Designing a minibinder against the glycine cleavage H-protein of Lentilactobacillus senioris

The chemical problem at this site was to grip a surface crowded with acidic side chains, which water already solvates well, while also satisfying an exposed strand edge and covering a small nonpolar patch. The target was the glycine cleavage H-protein of Lentilactobacillus senioris, and the binder had 64 residues. All structures and effects on binding here were computed, not measured.

Target sequence: MSELSLWQRIKAFFKKPQDPDQPGPTEIKDGIWYRKQPSGDYLLGVDASVFEEIGQITFADFSTNQTELKAGDDLLDLEGDKSVETLKSPLTGTVISRNHELVNDLTNITAVDSATSWIMELAPHK

Starting binder: SRRVRIDFSQFDWDELAGYDEEEAERKIARILREQGGLSPAEIRRRLRMILRFWRRYRRRRAAA

In the starting model, binder Ile6 and Phe8 made backbone hydrogen bonds to target Val84 and Lys82, while the binder's third helix lay across target Asp74, Asp77 and Glu79. Each mutant was compared with the parent, meaning the best design up to that point. All mutations were in the binder.

1. Arg2Ser and Arg3Pro changed the N-terminal loop, where Arg2 grazed target Lys88 and Arg3 lay against target Asp30 and formed salt bridges with Glu53 and Glu85. The computed verdict was detrimental. Pro3 held no lasting contact, and new links from binder Arg5 to target Glu85 and binder Arg56 to target Thr58 apparently did not compensate.

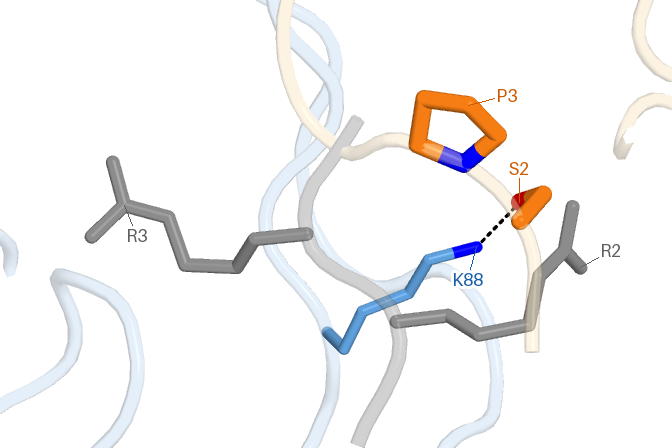
Arg3Pro and Arg2Ser near target Lys88, with the old binder laid onto the new pose (old side chains gray, new ones orange, target residues blue). These views use one predicted model apiece and draw its polar contacts as dashes; some don't hold up in repeat predictions, and the text doesn't count them.

2. Val4Trp came with Glu42Asp. Val4 had brushed target Val84 to Thr86, and Glu42 had paired with target Lys88 while sitting near the like-charged Asp74. The interface was predicted to bind worse. The mutant could not be placed reliably, so neither the bulky indole nor the shorter acid could be singled out.

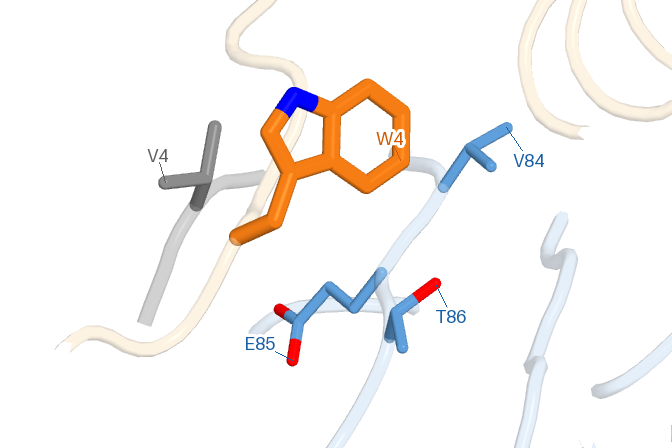
Val4Trp beside target Val84, Glu85 and Thr86.

3. Arg2Ser and Arg3Pro were joined by Phe8Leu and Glu42Gln. Phe8 had covered target Asp81 to Val84, and Glu42 had paired with target Lys88. The mutant was expected to bind less tightly than the parent. Its position was uncertain, perhaps because salt bridges were removed from both the loop and the helix.

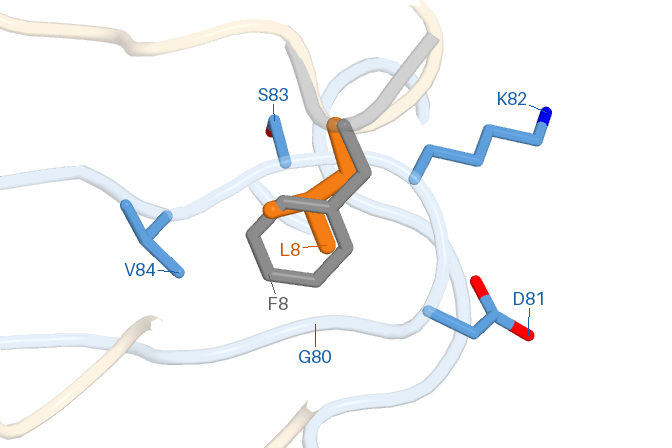
Phe8Leu against target Gly80 to Val84.

4. Ile6Glu, Glu42Arg, Arg45Phe and Arg56Asp came together. Ile6 had rested on target Val84, while Glu42 paired with target Lys88, Arg45 with Asp74 and Asp77, and Arg56 with Glu79. This was probably a far weaker binder than the parent. No dependable complex emerged; plausibly, the mutations put charge on a nonpolar contact and turned attractions into repulsions.

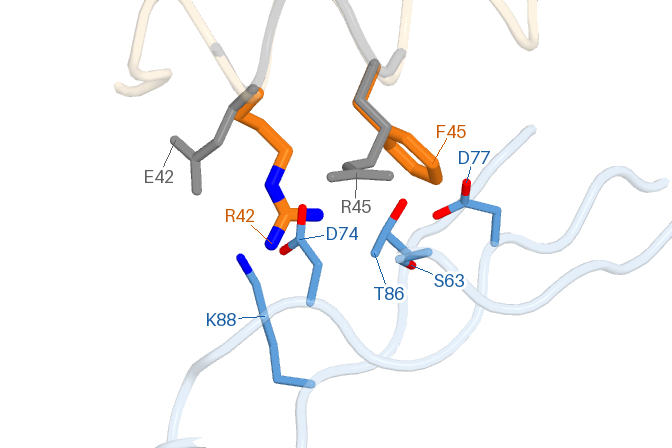
Arg45Phe and Glu42Arg laid onto the parent's pose, near target Ser63, Asp74, Asp77 and Lys88.

5. Arg3Tyr and Met49Arg replaced the arginine bridging target Glu53 and Glu85 and the methionine lying across target Asp77, Glu79 and Val84. The predicted effect was strongly detrimental. The binding geometry was unresolved. A charge beside Val84 may have been costly despite the nearby acids, although Met49Arg was never tested alone.

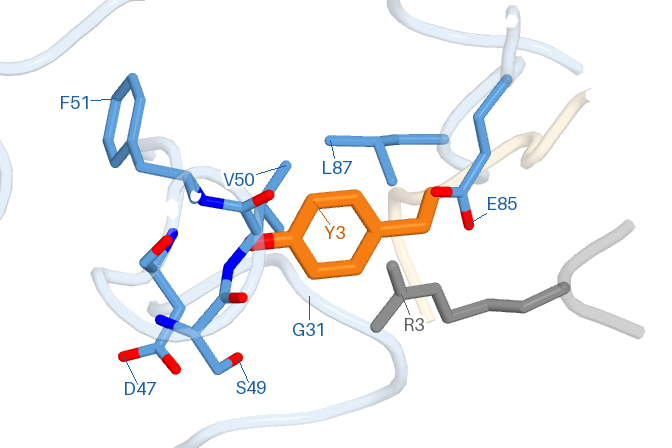
Arg3Tyr laid onto the parent's pose, near target Gly31, Val50, Glu85 and Leu87.

6. Arg3Lys was paired with Arg45Ser. Arg3 had bridged target Glu53 and Glu85, and Arg45 had engaged target Asp74, Asp77 and the Ser63 backbone. The modelled interface bound worse. Lys3 kept its charge but found no stable partner, and Ser45 only skimmed Asp77, so lost ion pairs were the likely cause.

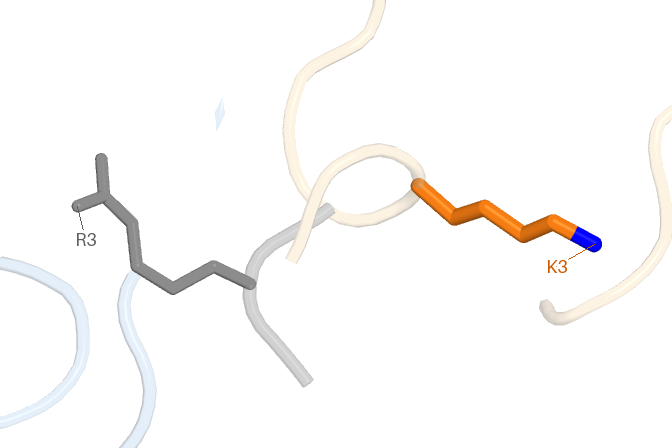
Arg3Lys with the old binder laid onto the new pose, and no target residue close enough to draw.

7. Arg2Glu and Ile50Thr replaced a glancing contact with target Lys88 and a nonpolar one with target Val84. Binding was expected to be looser than the parent's. With no trustworthy placement, either an extra acid near an acidic surface or a hydroxyl beside Val84 could have been responsible.

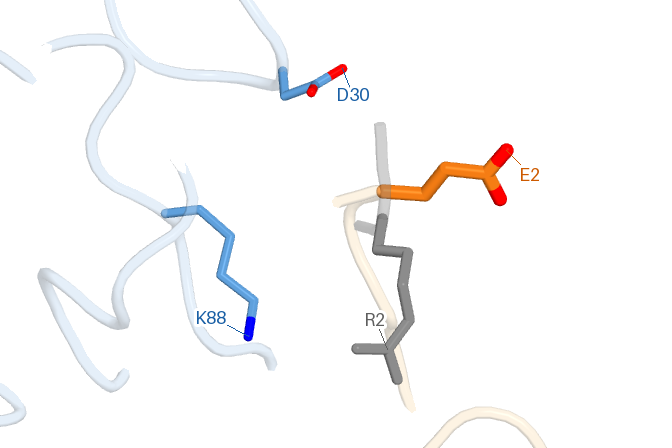
Arg2Glu near target Asp30 and Lys88.

8. Asp7Pro came with Arg46Phe. Asp7 had just reached target Lys82 and Ser83; Arg46 had bonded to target Asp74 and Thr86 but sat close to the positive Lys88. The mutant was predicted to be the stronger binder and became the parent. Phe46 settled against target Val84 and Glu85, plausibly burying nonpolar surface and relieving repulsion. Pro7 touched as little as before but may have stiffened the backbone, so the credit could not be divided.

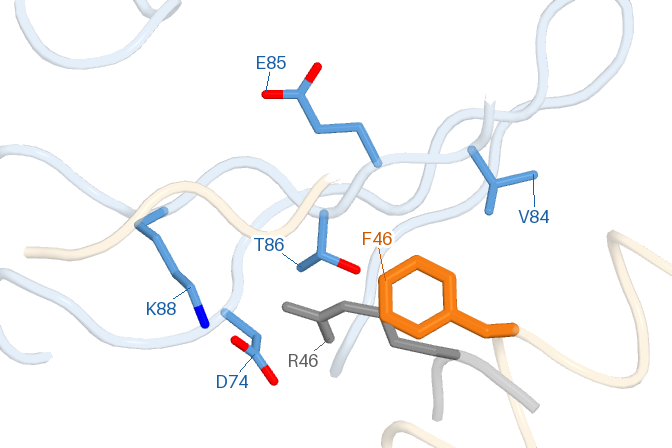
Arg46Phe among target Asp74, Val84, Glu85, Thr86 and Lys88.

9. Arg45Lys altered a residue that, in this parent, paired only with target Asp74. The computed verdict was beneficial, and the mutation was kept. Lys45 reached both Asp74 and Asp77 and hydrogen-bonded to target Thr86, while binder Met49 gained contact with target Leu78. The compact ammonium group probably fitted between the acids better than guanidinium did.

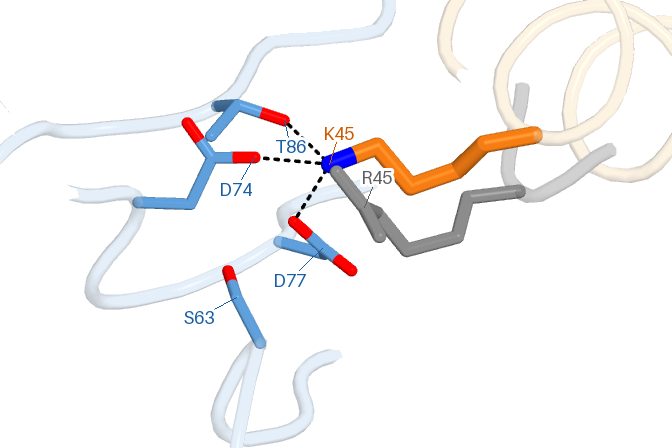
Arg45Lys among target Ser63, Asp74, Asp77 and Thr86.

10. Arg3Ile, Ile50Leu, Arg52Lys and Phe53Leu replaced residues contacting, respectively, target Glu53 and Glu85, Val84, Glu79, and Asp81. The interface was predicted to bind much worse. Leu50 and Lys52 kept their partners, but Ile3 disengaged and Leu53 made only marginal contacts. Binder Arg5, Lys45 and Arg56 also lost polar links, suggesting a broad loosening that new contacts from binder Val4 and Phe8 could not offset.

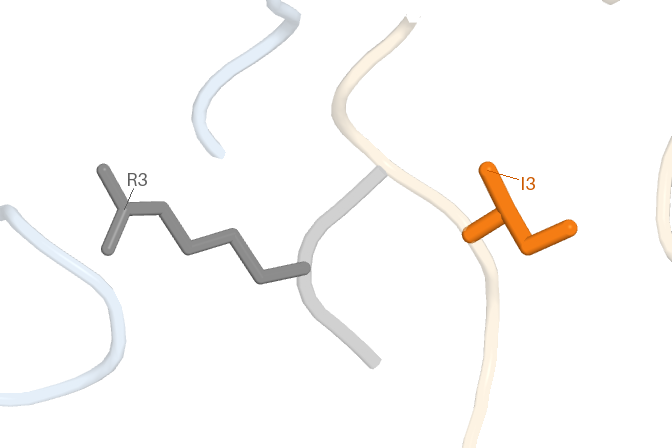
Arg3Ile with the old binder laid onto the new pose, and no target residue within drawing range.

11. Arg3Ala, Arg5Gln, Phe8Trp and Arg56Ala were combined. Arg3 and Arg5 had engaged target Glu53 and Glu85, Phe8 had covered target Asp81 to Val84, and Arg56 had paired with target Glu79. The mutant was expected to bind far less tightly. It had no reliable docked position, consistent with stripping positive charge from an acidic interface, though the larger ring may have contributed.

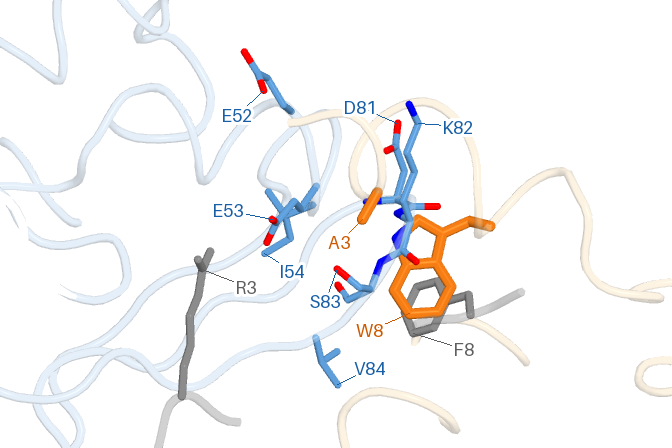
Phe8Trp and Arg3Ala laid onto the parent's pose, near target Glu53 and Asp81 to Val84.

12. Phe8Leu, on its own, replaced the ring covering target Asp81 to Val84. Predicted binding was about equal, and the parent stayed. Leu8 lost Val84 but retained the other packing and the backbone hydrogen bond to target Lys82, so aromaticity seemed dispensable here.

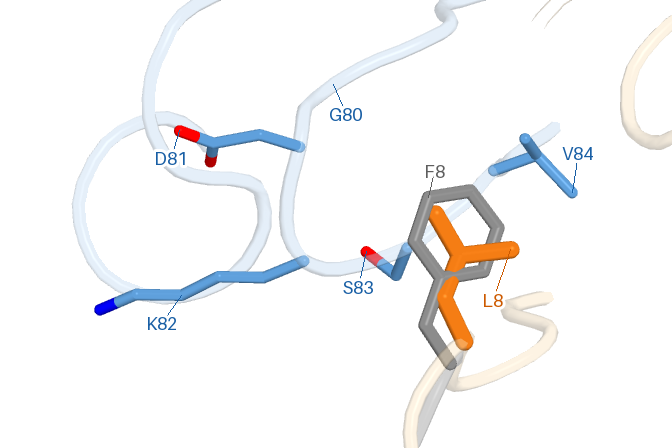
Phe8Leu alongside target Gly80 to Val84.

13. Arg2Ser and Arg3Pro returned in the current parent, where Arg2 still grazed target Lys88 and Arg3 bridged target Glu53 and Glu85. The computed effect was inconsequential, and the pair was not kept. This time Pro3 nestled against target Asp30 and Leu87, perhaps offsetting the lost salt bridges as it had not in the first mutant.

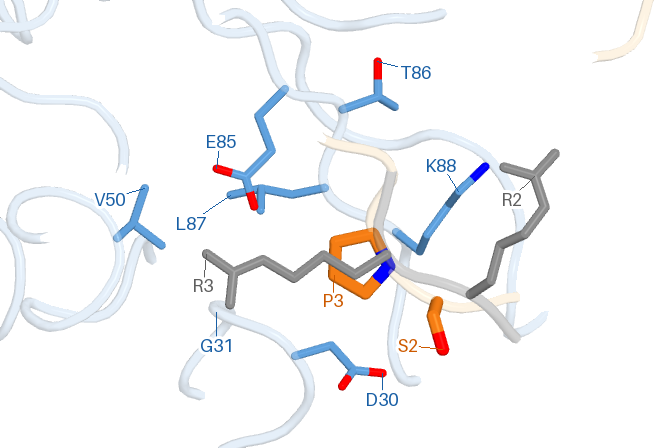
Arg3Pro and Arg2Ser near target Asp30, Glu85, Leu87 and Lys88.

14. Arg56Tyr replaced a salt-bridge partner of target Glu79. The modelled interface bound worse. Tyr56 made no persistent contact, and binder Arg5 lost its hydrogen bond to target Ser83. A neutral ring apparently could not stand in for a long, flexible cation.

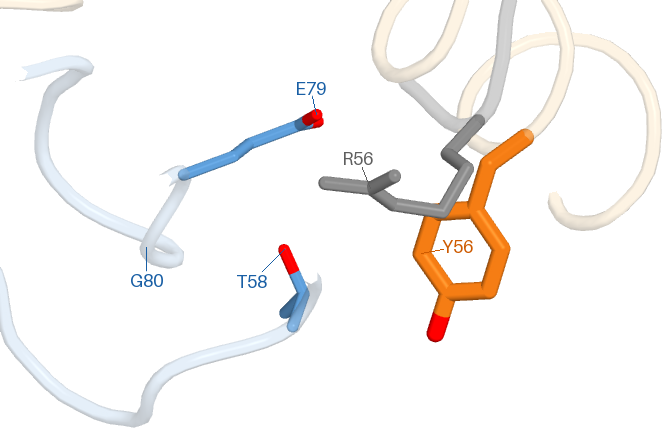
Arg56Tyr near target Thr58, Glu79 and Gly80.

15. Val4Arg came with Tyr19Met. Val4 had made a backbone hydrogen bond to target Thr86, while Tyr19 had no regular target contact. The mutant was expected to bind more tightly and became the parent. Arg4 kept that bond, added one to the backbone of target Asp30 and paired with target Glu85, while binder Arg3 let go of its partners. Met19 remained unengaged, making Arg4 the likelier contributor, though this was not isolated.

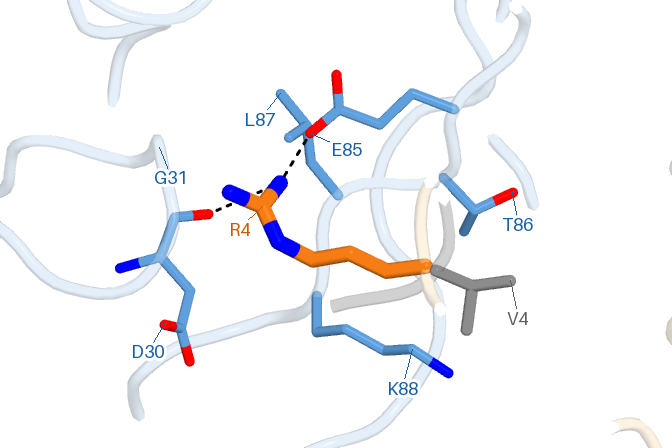
Val4Arg among target Asp30, Gly31 and Glu85 to Lys88.

16. Arg3Pro and Phe8Leu replaced the now disengaged arginine and the ring over target Asp81 to Val84. This was probably the weaker binder. Pro3 also stayed clear of the target, and Leu8 gave up only Val84, which had been tolerated earlier. The contacts did not explain the decline.

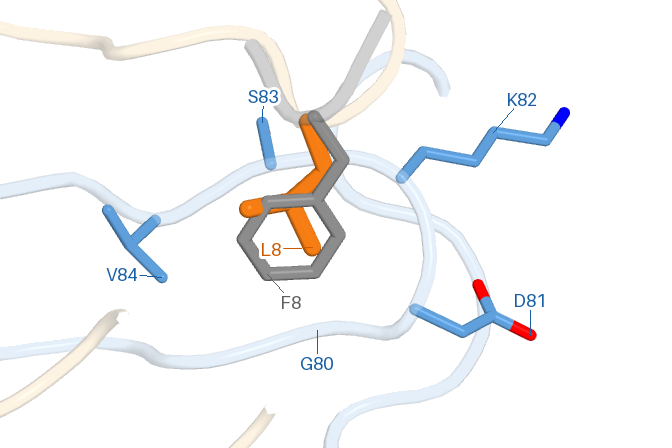
Phe8Leu next to target Gly80 to Val84.

17. Arg4His and Arg56Asn removed one arginine engaging target Asp30 and Glu85 and another engaging target Thr58 and Glu79. The predicted verdict was detrimental. His4 preserved the backbone bond to target Thr86 and leaned on Lys88, while Asn56 had no steady partner. Both replacements probably lacked the reach and charge for the acids.

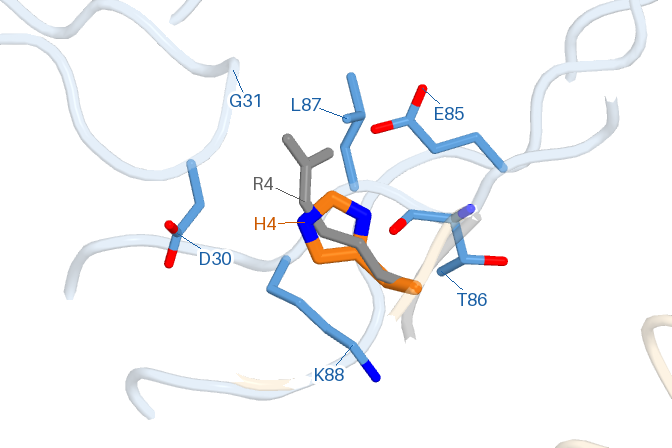
Arg4His near target Asp30, Glu85, Thr86 and Lys88.

18. Arg2Ser, Phe8Leu, Ile50Leu and Phe53Gln came together. Arg2 had been unengaged, Phe8 covered target Asp81 to Val84, Ile50 touched target Val84, and Phe53 touched target Asp81. The interface was predicted to bind better, and all four were kept. Ser2 hydrogen-bonded to target Asp30 and Gln53 to target Thr58 and Glu79, while both leucines preserved most of the packing. Binder Arg3 reclaimed target Asp30, Glu53 and Glu85 as Arg4 withdrew its side chain. The new hydrogen bonds were a plausible but unisolated source of the gain.

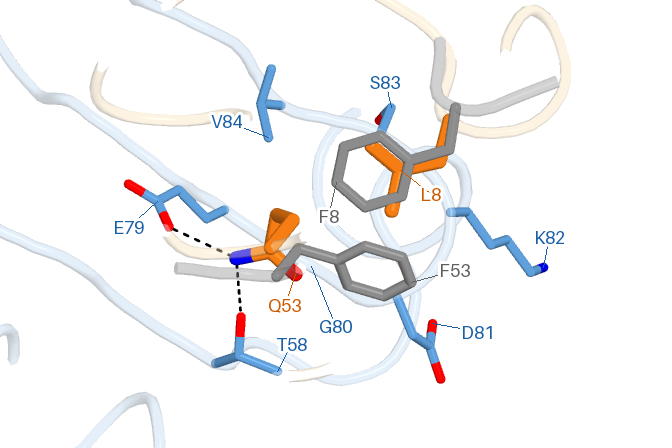
Phe8Leu and Phe53Gln near target Thr58 and Glu79 to Val84.

That last mutant was the best overall, with a confidently modelled interface and predicted binding far better than the start. It carried Arg2Ser, Val4Arg, Asp7Pro, Phe8Leu, Tyr19Met, Arg45Lys, Arg46Phe, Ile50Leu and Phe53Gln.

Final binder: SSRRRIPLSQFDWDELAGMDEEEAERKIARILREQGGLSPAEIRKFLRMLLRQWRRYRRRRAAA

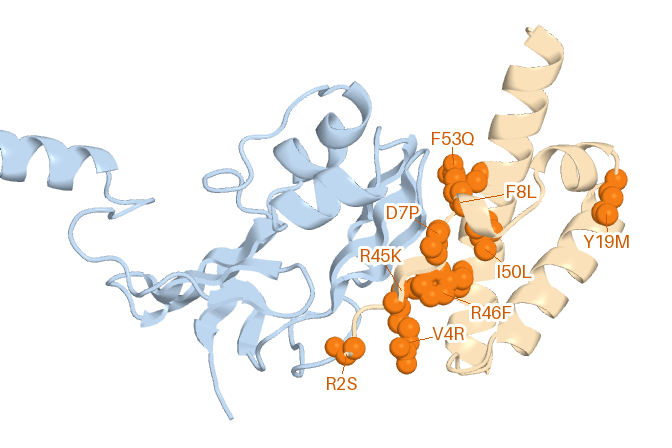
The whole final complex, with the target pale blue, the binder pale orange and side chains that differ from the start as orange spheres.

The predictions favored backbone pairing from binder positions 4, 6 and 8 to target Thr86, Val84 and Lys82, with nonpolar Ile6, Phe46, Met49 and Leu50 around target Val84. Position 8 accepted either Phe or Leu. Around that core they favored long cations: an arginine at binder position 3 or 4 for target Glu85, Arg5 along the strand, Lys45 between target Asp74 and Asp77, and Arg52 and Arg56 toward target Glu79 and Thr58. Neutral hydrogen-bonding side chains were accommodated at binder positions 2 and 53.

The predictions disfavored losing the arginine at binder position 56. On the less certain evidence of combined mutations, they also argued against removing the charge at 45, stripping several arginines at once, or placing polar or charged side chains against target Val84.